Researcher: The target is the sulfurtransferase TusE from Nitrospirota.

Target sequence: MICFEGRFIPLDENGHLVNAGDWSEDLAIHLAELDGLTLDHRHWLVIRFIRDYHGIYDSVPMPKILVKGLNKAAGEERYNIRFLYGLFPGHPMRRSCRYAGVPQPAGCT

Starting minibinder sequence: MSRAEKERRLAELKKIRAAFYAIFRVLQEALDEESSKENKDEEKFNKLLEMDDEAYRPNSKIDDEIEELEKELKQ

Backbone model:
Amino acid sequence: MICFEGRFIPLDENGHLVNAGDWSEDLAIHLAELDGLTLDHRHWLVIRFIRDYHGIYDSVPMPKILVKGLNKAAGEERYNIRFLYGLFPGHPMRRSCRYAGVPQPAGCT
Amino acid sequence: MSRAEKERRLAELKKIRAAFYAIFRVLQEALDEESSKENKDEEKFNKLLEMDDEAYRPNSKIDDEIEELEKELKQ
């Protein structure tokens, strides 16, 4: 649980949102700032893709699938796995899913 | 293929895909570990990235067949 704008926001044992309705772009920015990360337009490409993907498939994309989807949207081979690690150092899928307000992927810890 | 045959094939493909996803998880864990270090070994990181690319190639065909079978079974 974290405190945000005078409200308590429940988080699961891994730090991900429990209630999807609690998510907002301002909350995502706040969660990233707690980790020392400032979200820019590149981060938002990833976050929005993950949210859209989860809305359709009720799951989180594997990193290679995420990159493939970003390149398809760009119309060229612009992004790769290194891009993800540059934007979200350490654990890019765990971090980006946390900021996207989606559950930790089952079977992909 | 009959509906029963499609369902059996789909189950078999999902088992194969699960094996590839297990490989991707191991590679992702190794990449995450190296990415978390202050003194990251760039050569090791690049080799892990190359291994990830090579592991993906056969999985993309499996994903395509699974998607097709799932569409056929919903009809």

Modeller: Every structure and effect here is predicted, and none comes from measurement.

Researcher: The binder's Phe24 rests against target Met62, and its Glu42 forms a salt bridge with target Arg82. Is TusE predicted to be bound less tightly after F24V/E42D?

Modeller: No, about equally tightly, so the starting design remains the parent, the one we build on. Neither shorter side chain keeps a steady contact, and binder Phe45 leaves target Arg82. These contacts seem to matter little in this pose.

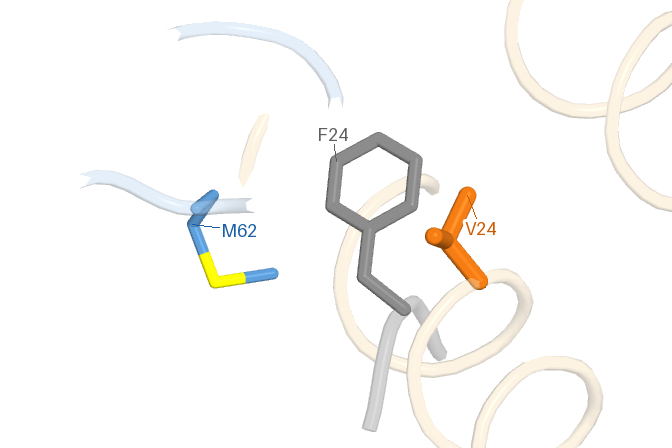
F24V beside target Met62, with the old side chain gray, the new one orange and the target blue. Throughout, dashed lines are the polar contacts of just the one model drawn; a bond that most other predictions lack is treated as absent in the text.

Researcher: Binder Ser35 touches target Tyr85 and hydrogen-bonds to the Gly90 backbone, while binder Leu49 lies against target Ile81 and Arg82. Would S35D/L49F bind better or worse than the parent?

Modeller: Better, by prediction, and it becomes the parent. Asp35 hydrogen-bonds to the target backbone at both Gly90 and His91, and Phe49 also reaches Tyr85. The pose shifts, moving binder Phe24 from target Met62 to Lys64. Either the added bond or the broader packing could be responsible.

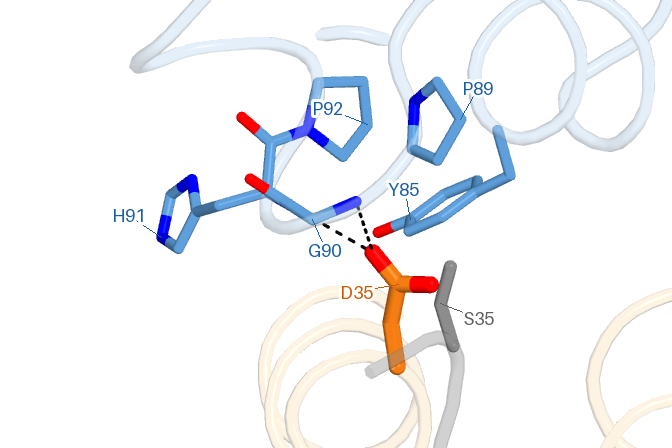
S35D with target Tyr85, Gly90 and His91.

Researcher: If the binder carried F24L, replacing the ring now against target Lys64, would binding get stronger?

Modeller: No, it is expected to weaken sharply. No reliable bound arrangement emerges, so there are no new contacts to describe. The shifted pose may depend on the ring's broad surface.

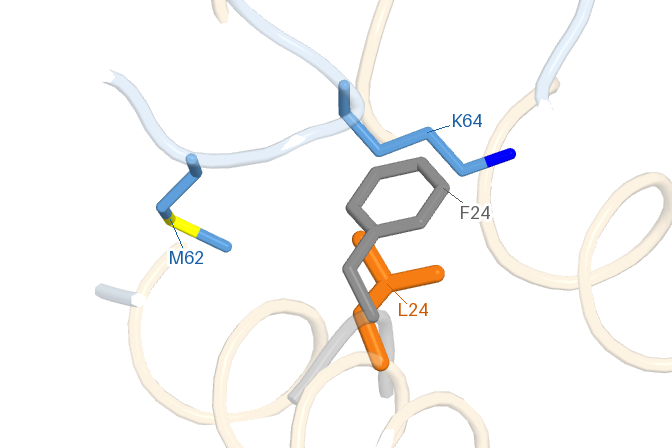
F24L near target Met62 and Lys64.

Researcher: Binder Gln28 touches target Pro63. Binder Tyr56 lies on target Val67 and Lys68 and hydrogen-bonds to Asn71 and Glu77. Is Q28L/Y56W bad news for binding?

Modeller: Yes, the prediction is bad news. Leu28 keeps Pro63 and adds target Tyr85, but Trp56 sits on target Lys64 and Lys68 without the tyrosine's hydrogen bonds. Binder Asp35 also loses its bond to target His91. Lost polar contacts may outweigh the new packing, though neither substitution can be singled out.

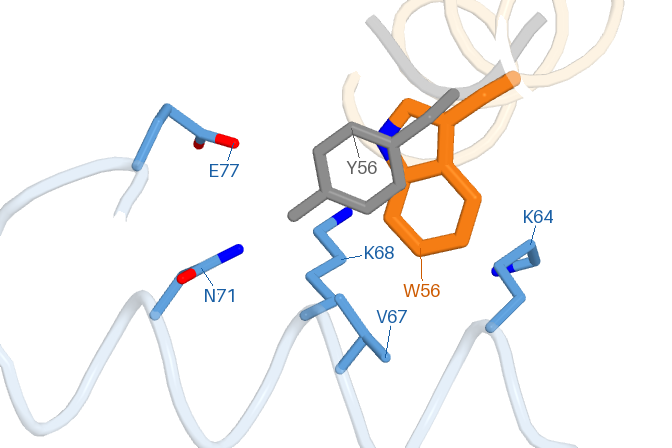
Y56W among target Lys64, Val67, Lys68, Asn71 and Glu77.

Researcher: Binder Phe49 covers target Ile81, Arg82 and Tyr85, and binder Asp64 pairs with target Lys68. Is binding impaired by F49D/D64E?

Modeller: Yes, severely in the prediction, which finds no convincing complex. I suspect the charge placed against a largely nonpolar patch, since D64E is conservative, but this variant cannot separate them.

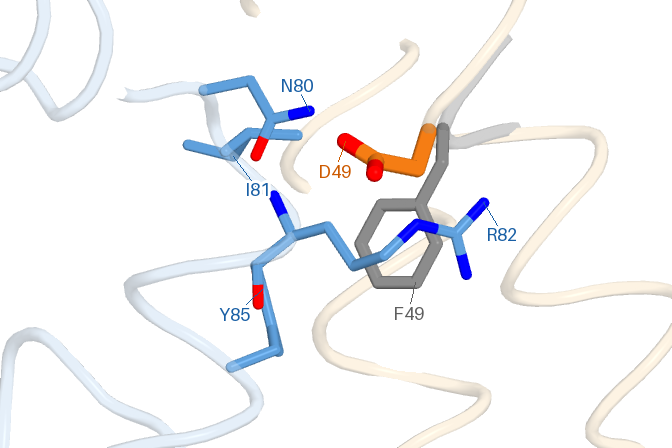
F49D overlaid on the parent's pose, near target Ile81, Arg82 and Tyr85.

Researcher: Binder Tyr56 still meets target Val67, Lys68, Asn71 and Glu77, while binder Glu67 has no stable partner. Will the target be bound less tightly after Y56R/E67V?

Modeller: Yes, far less tightly as modelled, with no dependable placement. Arginine near target Lys68 may be repelled, and valine may destabilize the binder's second helix.

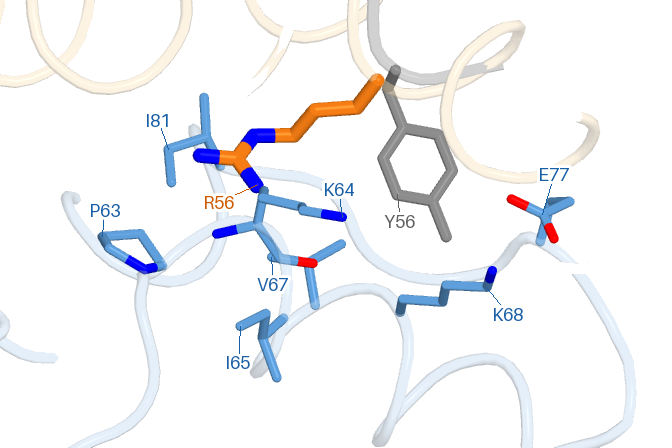
Y56R overlaid on the parent's pose, near target Lys64, Val67, Lys68 and Glu77.

Researcher: Binder Asp52 leans on target Ile81. Would the D52N variant bind better or worse than the parent?

Modeller: Better, according to the prediction, so it is carried forward. Asn52 keeps that contact, and a neutral amide is probably easier than a charge to place against isoleucine. Elsewhere, binder Asp32, Tyr56 and Glu67 gain contacts with target Tyr85, Lys64 and Lys72 respectively, while binder Tyr21 leaves Lys64.

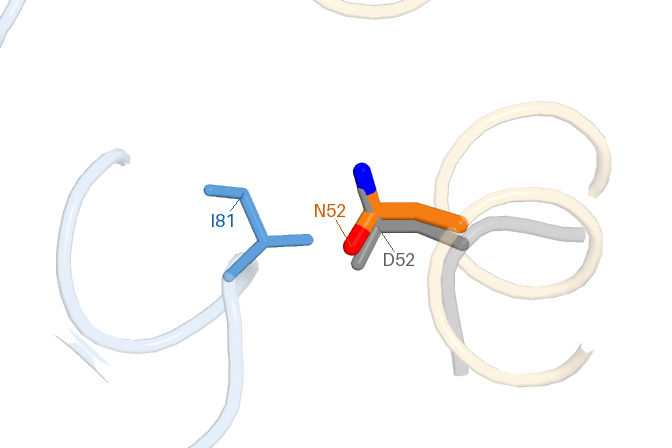
D52N beside target Ile81.

Researcher: Binder Leu31 touches target Tyr85, and binder Glu67 now has a salt bridge to target Lys72. Would L31A/E67G strengthen binding?

Modeller: No, predicted binding weakens greatly, and the binder has no clear position. Alanine probably leaves a gap beside Tyr85, while glycine removes a charge and tends to loosen helices. Either could do the damage.

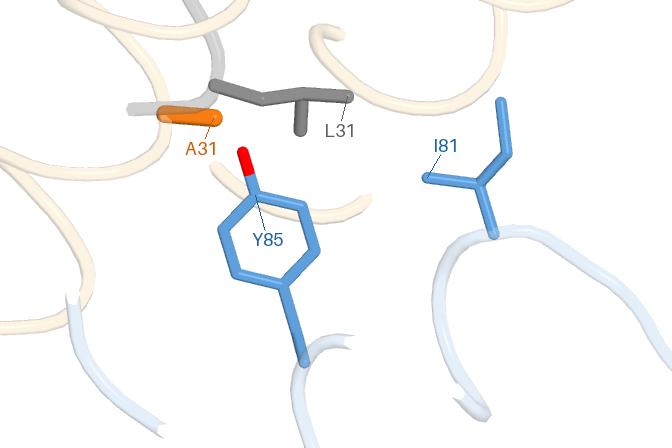
L31A near target Ile81 and Tyr85.

Researcher: Is F49D alone bad news, given the ring's contacts with target Ile81, Arg82 and Tyr85?

Modeller: Yes, very bad news for computed binding. No credible complex forms, so this substitution is enough by itself. The patch apparently needs nonpolar cover, despite its arginine.

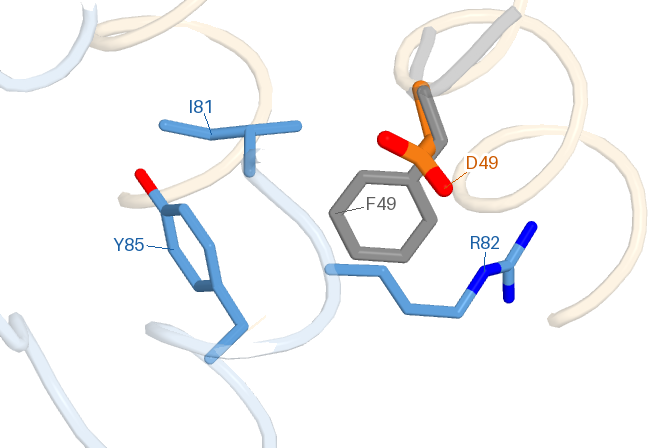
F49D superposed on the parent's pose, with target Ile81, Arg82 and Tyr85.

Researcher: Binder Asp32 nestles against target Tyr85 and His91, hydrogen-bonding to both. Is binding impaired by D32Y?

Modeller: Yes, it is predicted to be heavily impaired, leaving the pose uncertain. A bulky ring probably cannot fit where the small carboxylate makes its bonds.

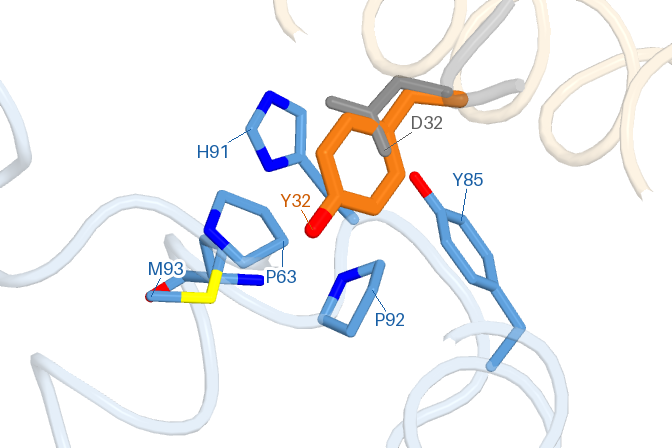
D32Y overlaid on the parent's pose, near target Pro63, Tyr85 and His91.

Researcher: Tyr21, on the binder's first helix, rests on target Met62. Will the target be bound less tightly after Y21N?

Modeller: No, far more tightly in the prediction, and this becomes the parent. Asn21 keeps Met62 and hydrogen-bonds to target Lys64. Binder Ser60 gains hydrogen bonds to target Lys68, while binder Tyr56 gives up target Lys64, Asn71 and Glu77. The smaller residue may let both helices settle better around the lysines.

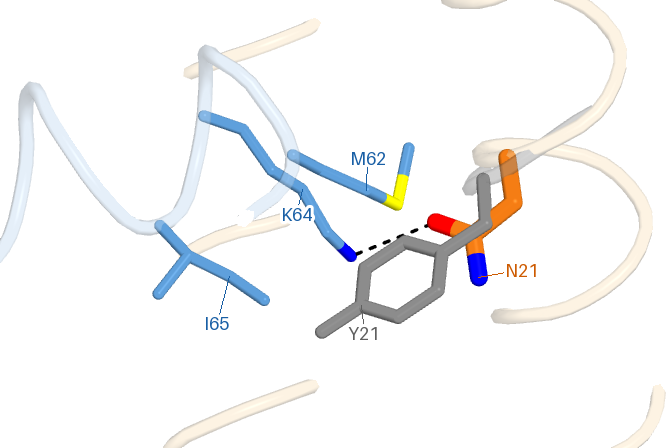
Y21N with target Met62, Lys64 and Ile65.

Researcher: Binder Asp53 only grazes target Asn80 and Ile81. Would D53E bind better or worse?

Modeller: Neither; computed binding is about the same, and the parent stays. Glu53 just brushes Asn80, and binder Tyr56 regains target Lys64. Position 53 seems too peripheral for the extra length to matter.

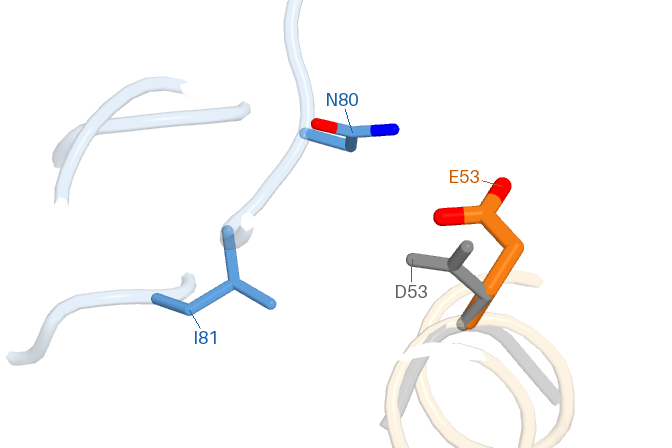
D53E near target Asn80 and Ile81.

Researcher: Binder Asp32 still hydrogen-bonds to target Tyr85 and touches His91. With D32K, would binding get stronger?

Modeller: No, it is expected to become much weaker, with no trustworthy pose. Lysine and tyrosine both fare badly here, suggesting that the site needs a short hydrogen-bond acceptor, perhaps specifically an acidic one.

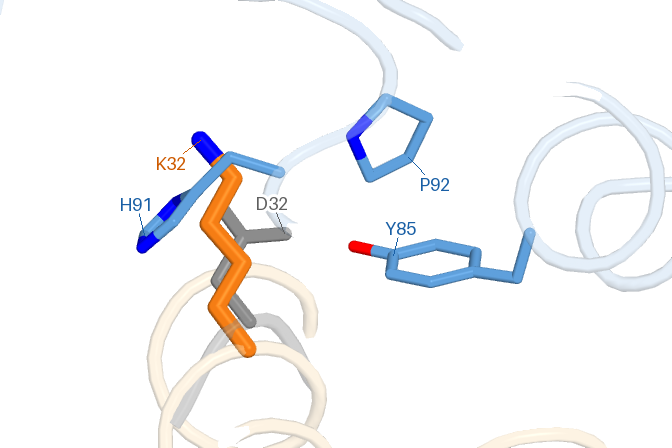
D32K overlaid on the parent's pose, near target Tyr85, His91 and Pro92.

Researcher: Is L31V bad news, where the binder's leucine meets target Tyr85?

Modeller: Yes, modelled binding falls. Val31 still touches Tyr85, but binder Asp32 stops packing against that ring, and binder Asp35 loses its bond to target His91. Leucine's longer reach may keep these neighbours well seated.

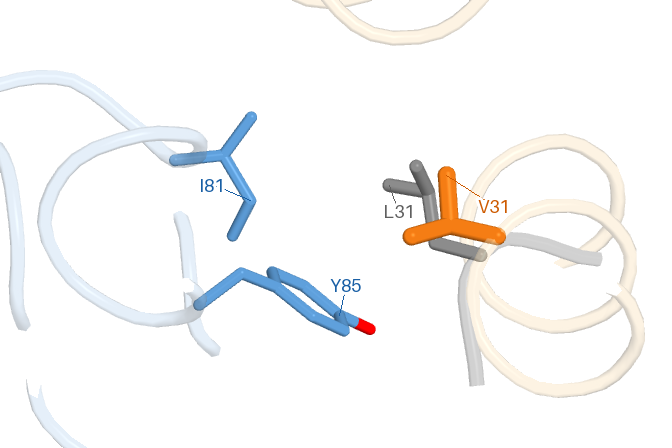
L31V beside target Ile81 and Tyr85.

Researcher: Binder Asp35 touches target Tyr85 and bonds to the backbone of Gly90 and His91. Is binding impaired by D35Q?

Modeller: No, it is predicted to be preserved, and the parent keeps Asp35. Gln35 retains Tyr85 and bonds to the target backbone at Phe88 and Gly90. This loop appears to accept different polar partners without requiring a charge.

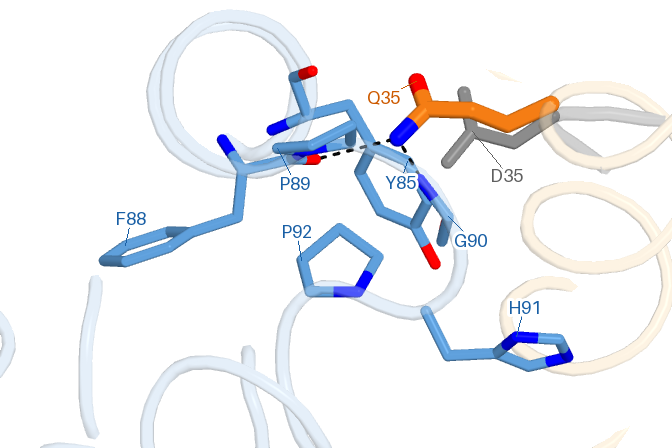
D35Q with target Tyr85, Phe88, Gly90 and His91.

Researcher: Binder Asn59 hydrogen-bonds to target Lys64. Will the target be held less tightly after N59A?

Modeller: Yes, much less tightly by prediction, and no well-defined complex remains. Alanine's side chain cannot accept a hydrogen bond, which suggests that this link to the lysine is important.

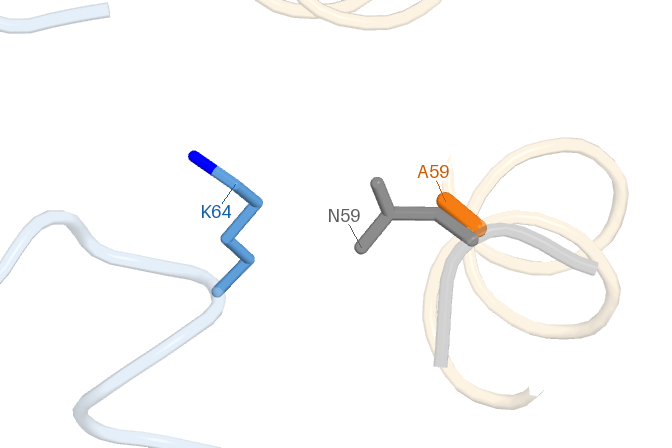
N59A beside target Lys64.

Researcher: Would F49E, replacing the binder's ring on target Ile81, Arg82 and Tyr85, bind better or worse than the parent?

Modeller: Far worse, as computed. Glu49 touches Ile81 and even forms a salt bridge with Arg82, but loses Tyr85. The charge pair apparently cannot replace the nonpolar packing, consistent with the aspartate result.

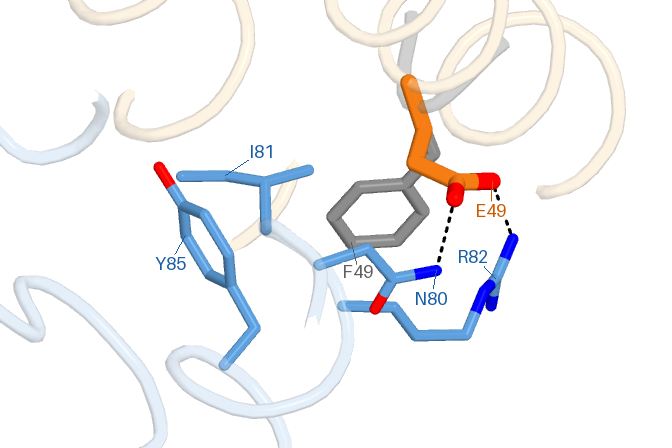
F49E among target Ile81, Arg82 and Tyr85.

Researcher: Binder Phe24 still lies against target Lys64. If the present parent carried F24L, would binding get stronger?

Modeller: No, predicted binding weakens, though less drastically than with the earlier parent. Leu24 keeps Lys64, but binder Asn59 loses its bond to that lysine, and binder Tyr56 slides from target Lys68 to Lys64. The ring may help position Lys64 for its polar partners.

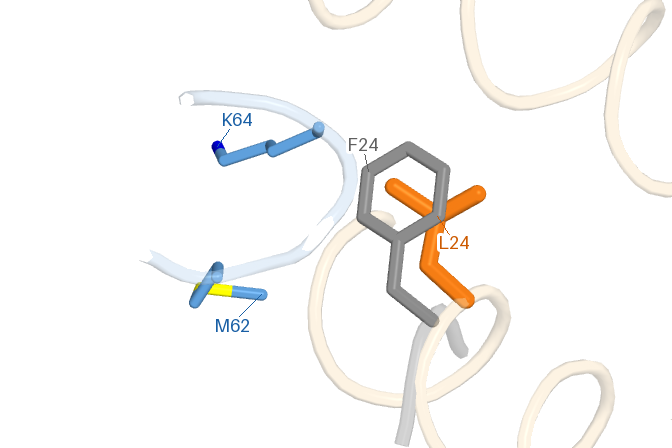
F24L with target Met62 and Lys64.

Researcher: Binder Ser60 hydrogen-bonds to target Lys68 through both backbone and side chain. Is S60D bad news?

Modeller: Yes, predicted binding drops steeply. Asp60 makes a salt bridge to Lys68 instead, while binder Tyr56 loses that lysine and binder Asp35 its bond to target His91. Serine's small size probably permits a fit that aspartate disturbs.

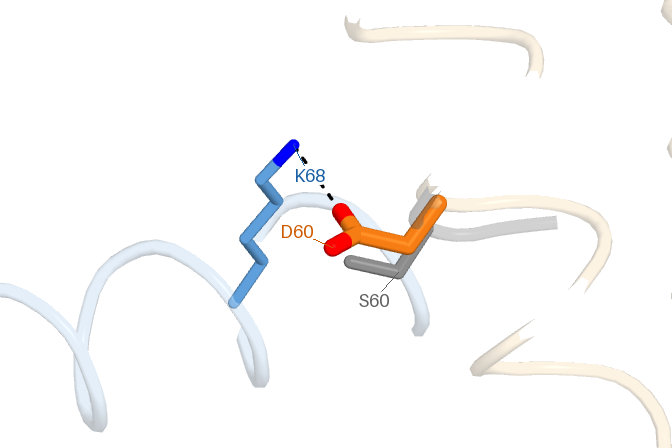
S60D beside target Lys68.

Researcher: Which design comes out best overall?

Modeller: The one carrying Y21N/S35D/L49F/D52N. It is predicted to bind far better than the start, with a confidently modelled interface.

Its sequence: MSRAEKERRLAELKKIRAAFNAIFRVLQEALDEEDSKENKDEEKFNKLFEMNDEAYRPNSKIDDEIEELEKELKQ

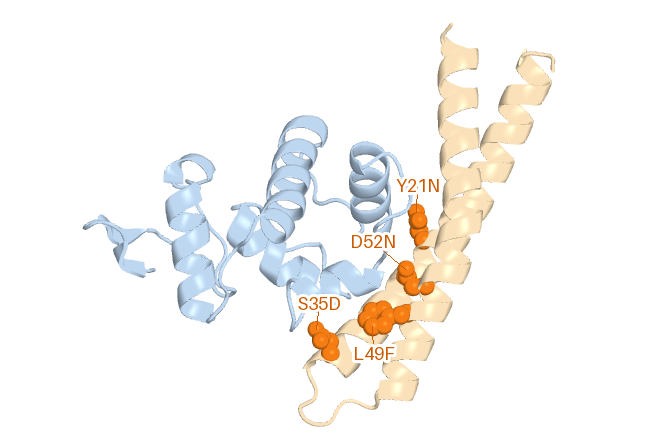
The final complex, with the target pale blue, the binder pale orange and the side chains that differ from the start as orange spheres.

Researcher: What does this target want from a binder?

Modeller: The predictions favor engaging two regions. Around target Ile81, Arg82, Tyr85 and the Gly90 loop, they favor a binder with an aromatic ring at 49, leucine at 31, a short aspartate at 32, a neutral amide at 52, and a polar residue at 35 that bonds to the loop's backbone.

Around target Met62, Lys64 and Lys68, they favor the binder's Phe24 alongside compact hydrogen-bonding residues: Asn21, Asn59 and Ser60. Binder Tyr56 adds packing, and binder Asp63 and Asp64 pair with the lysines, though no variant isolates their contributions.

They argue against acids at 49, long or bulky residues at 32, and shrinking 31, 59 or, in this pose, 24. A new salt bridge is no guarantee of improvement: at both 49 and 60, it comes with much weaker predicted binding.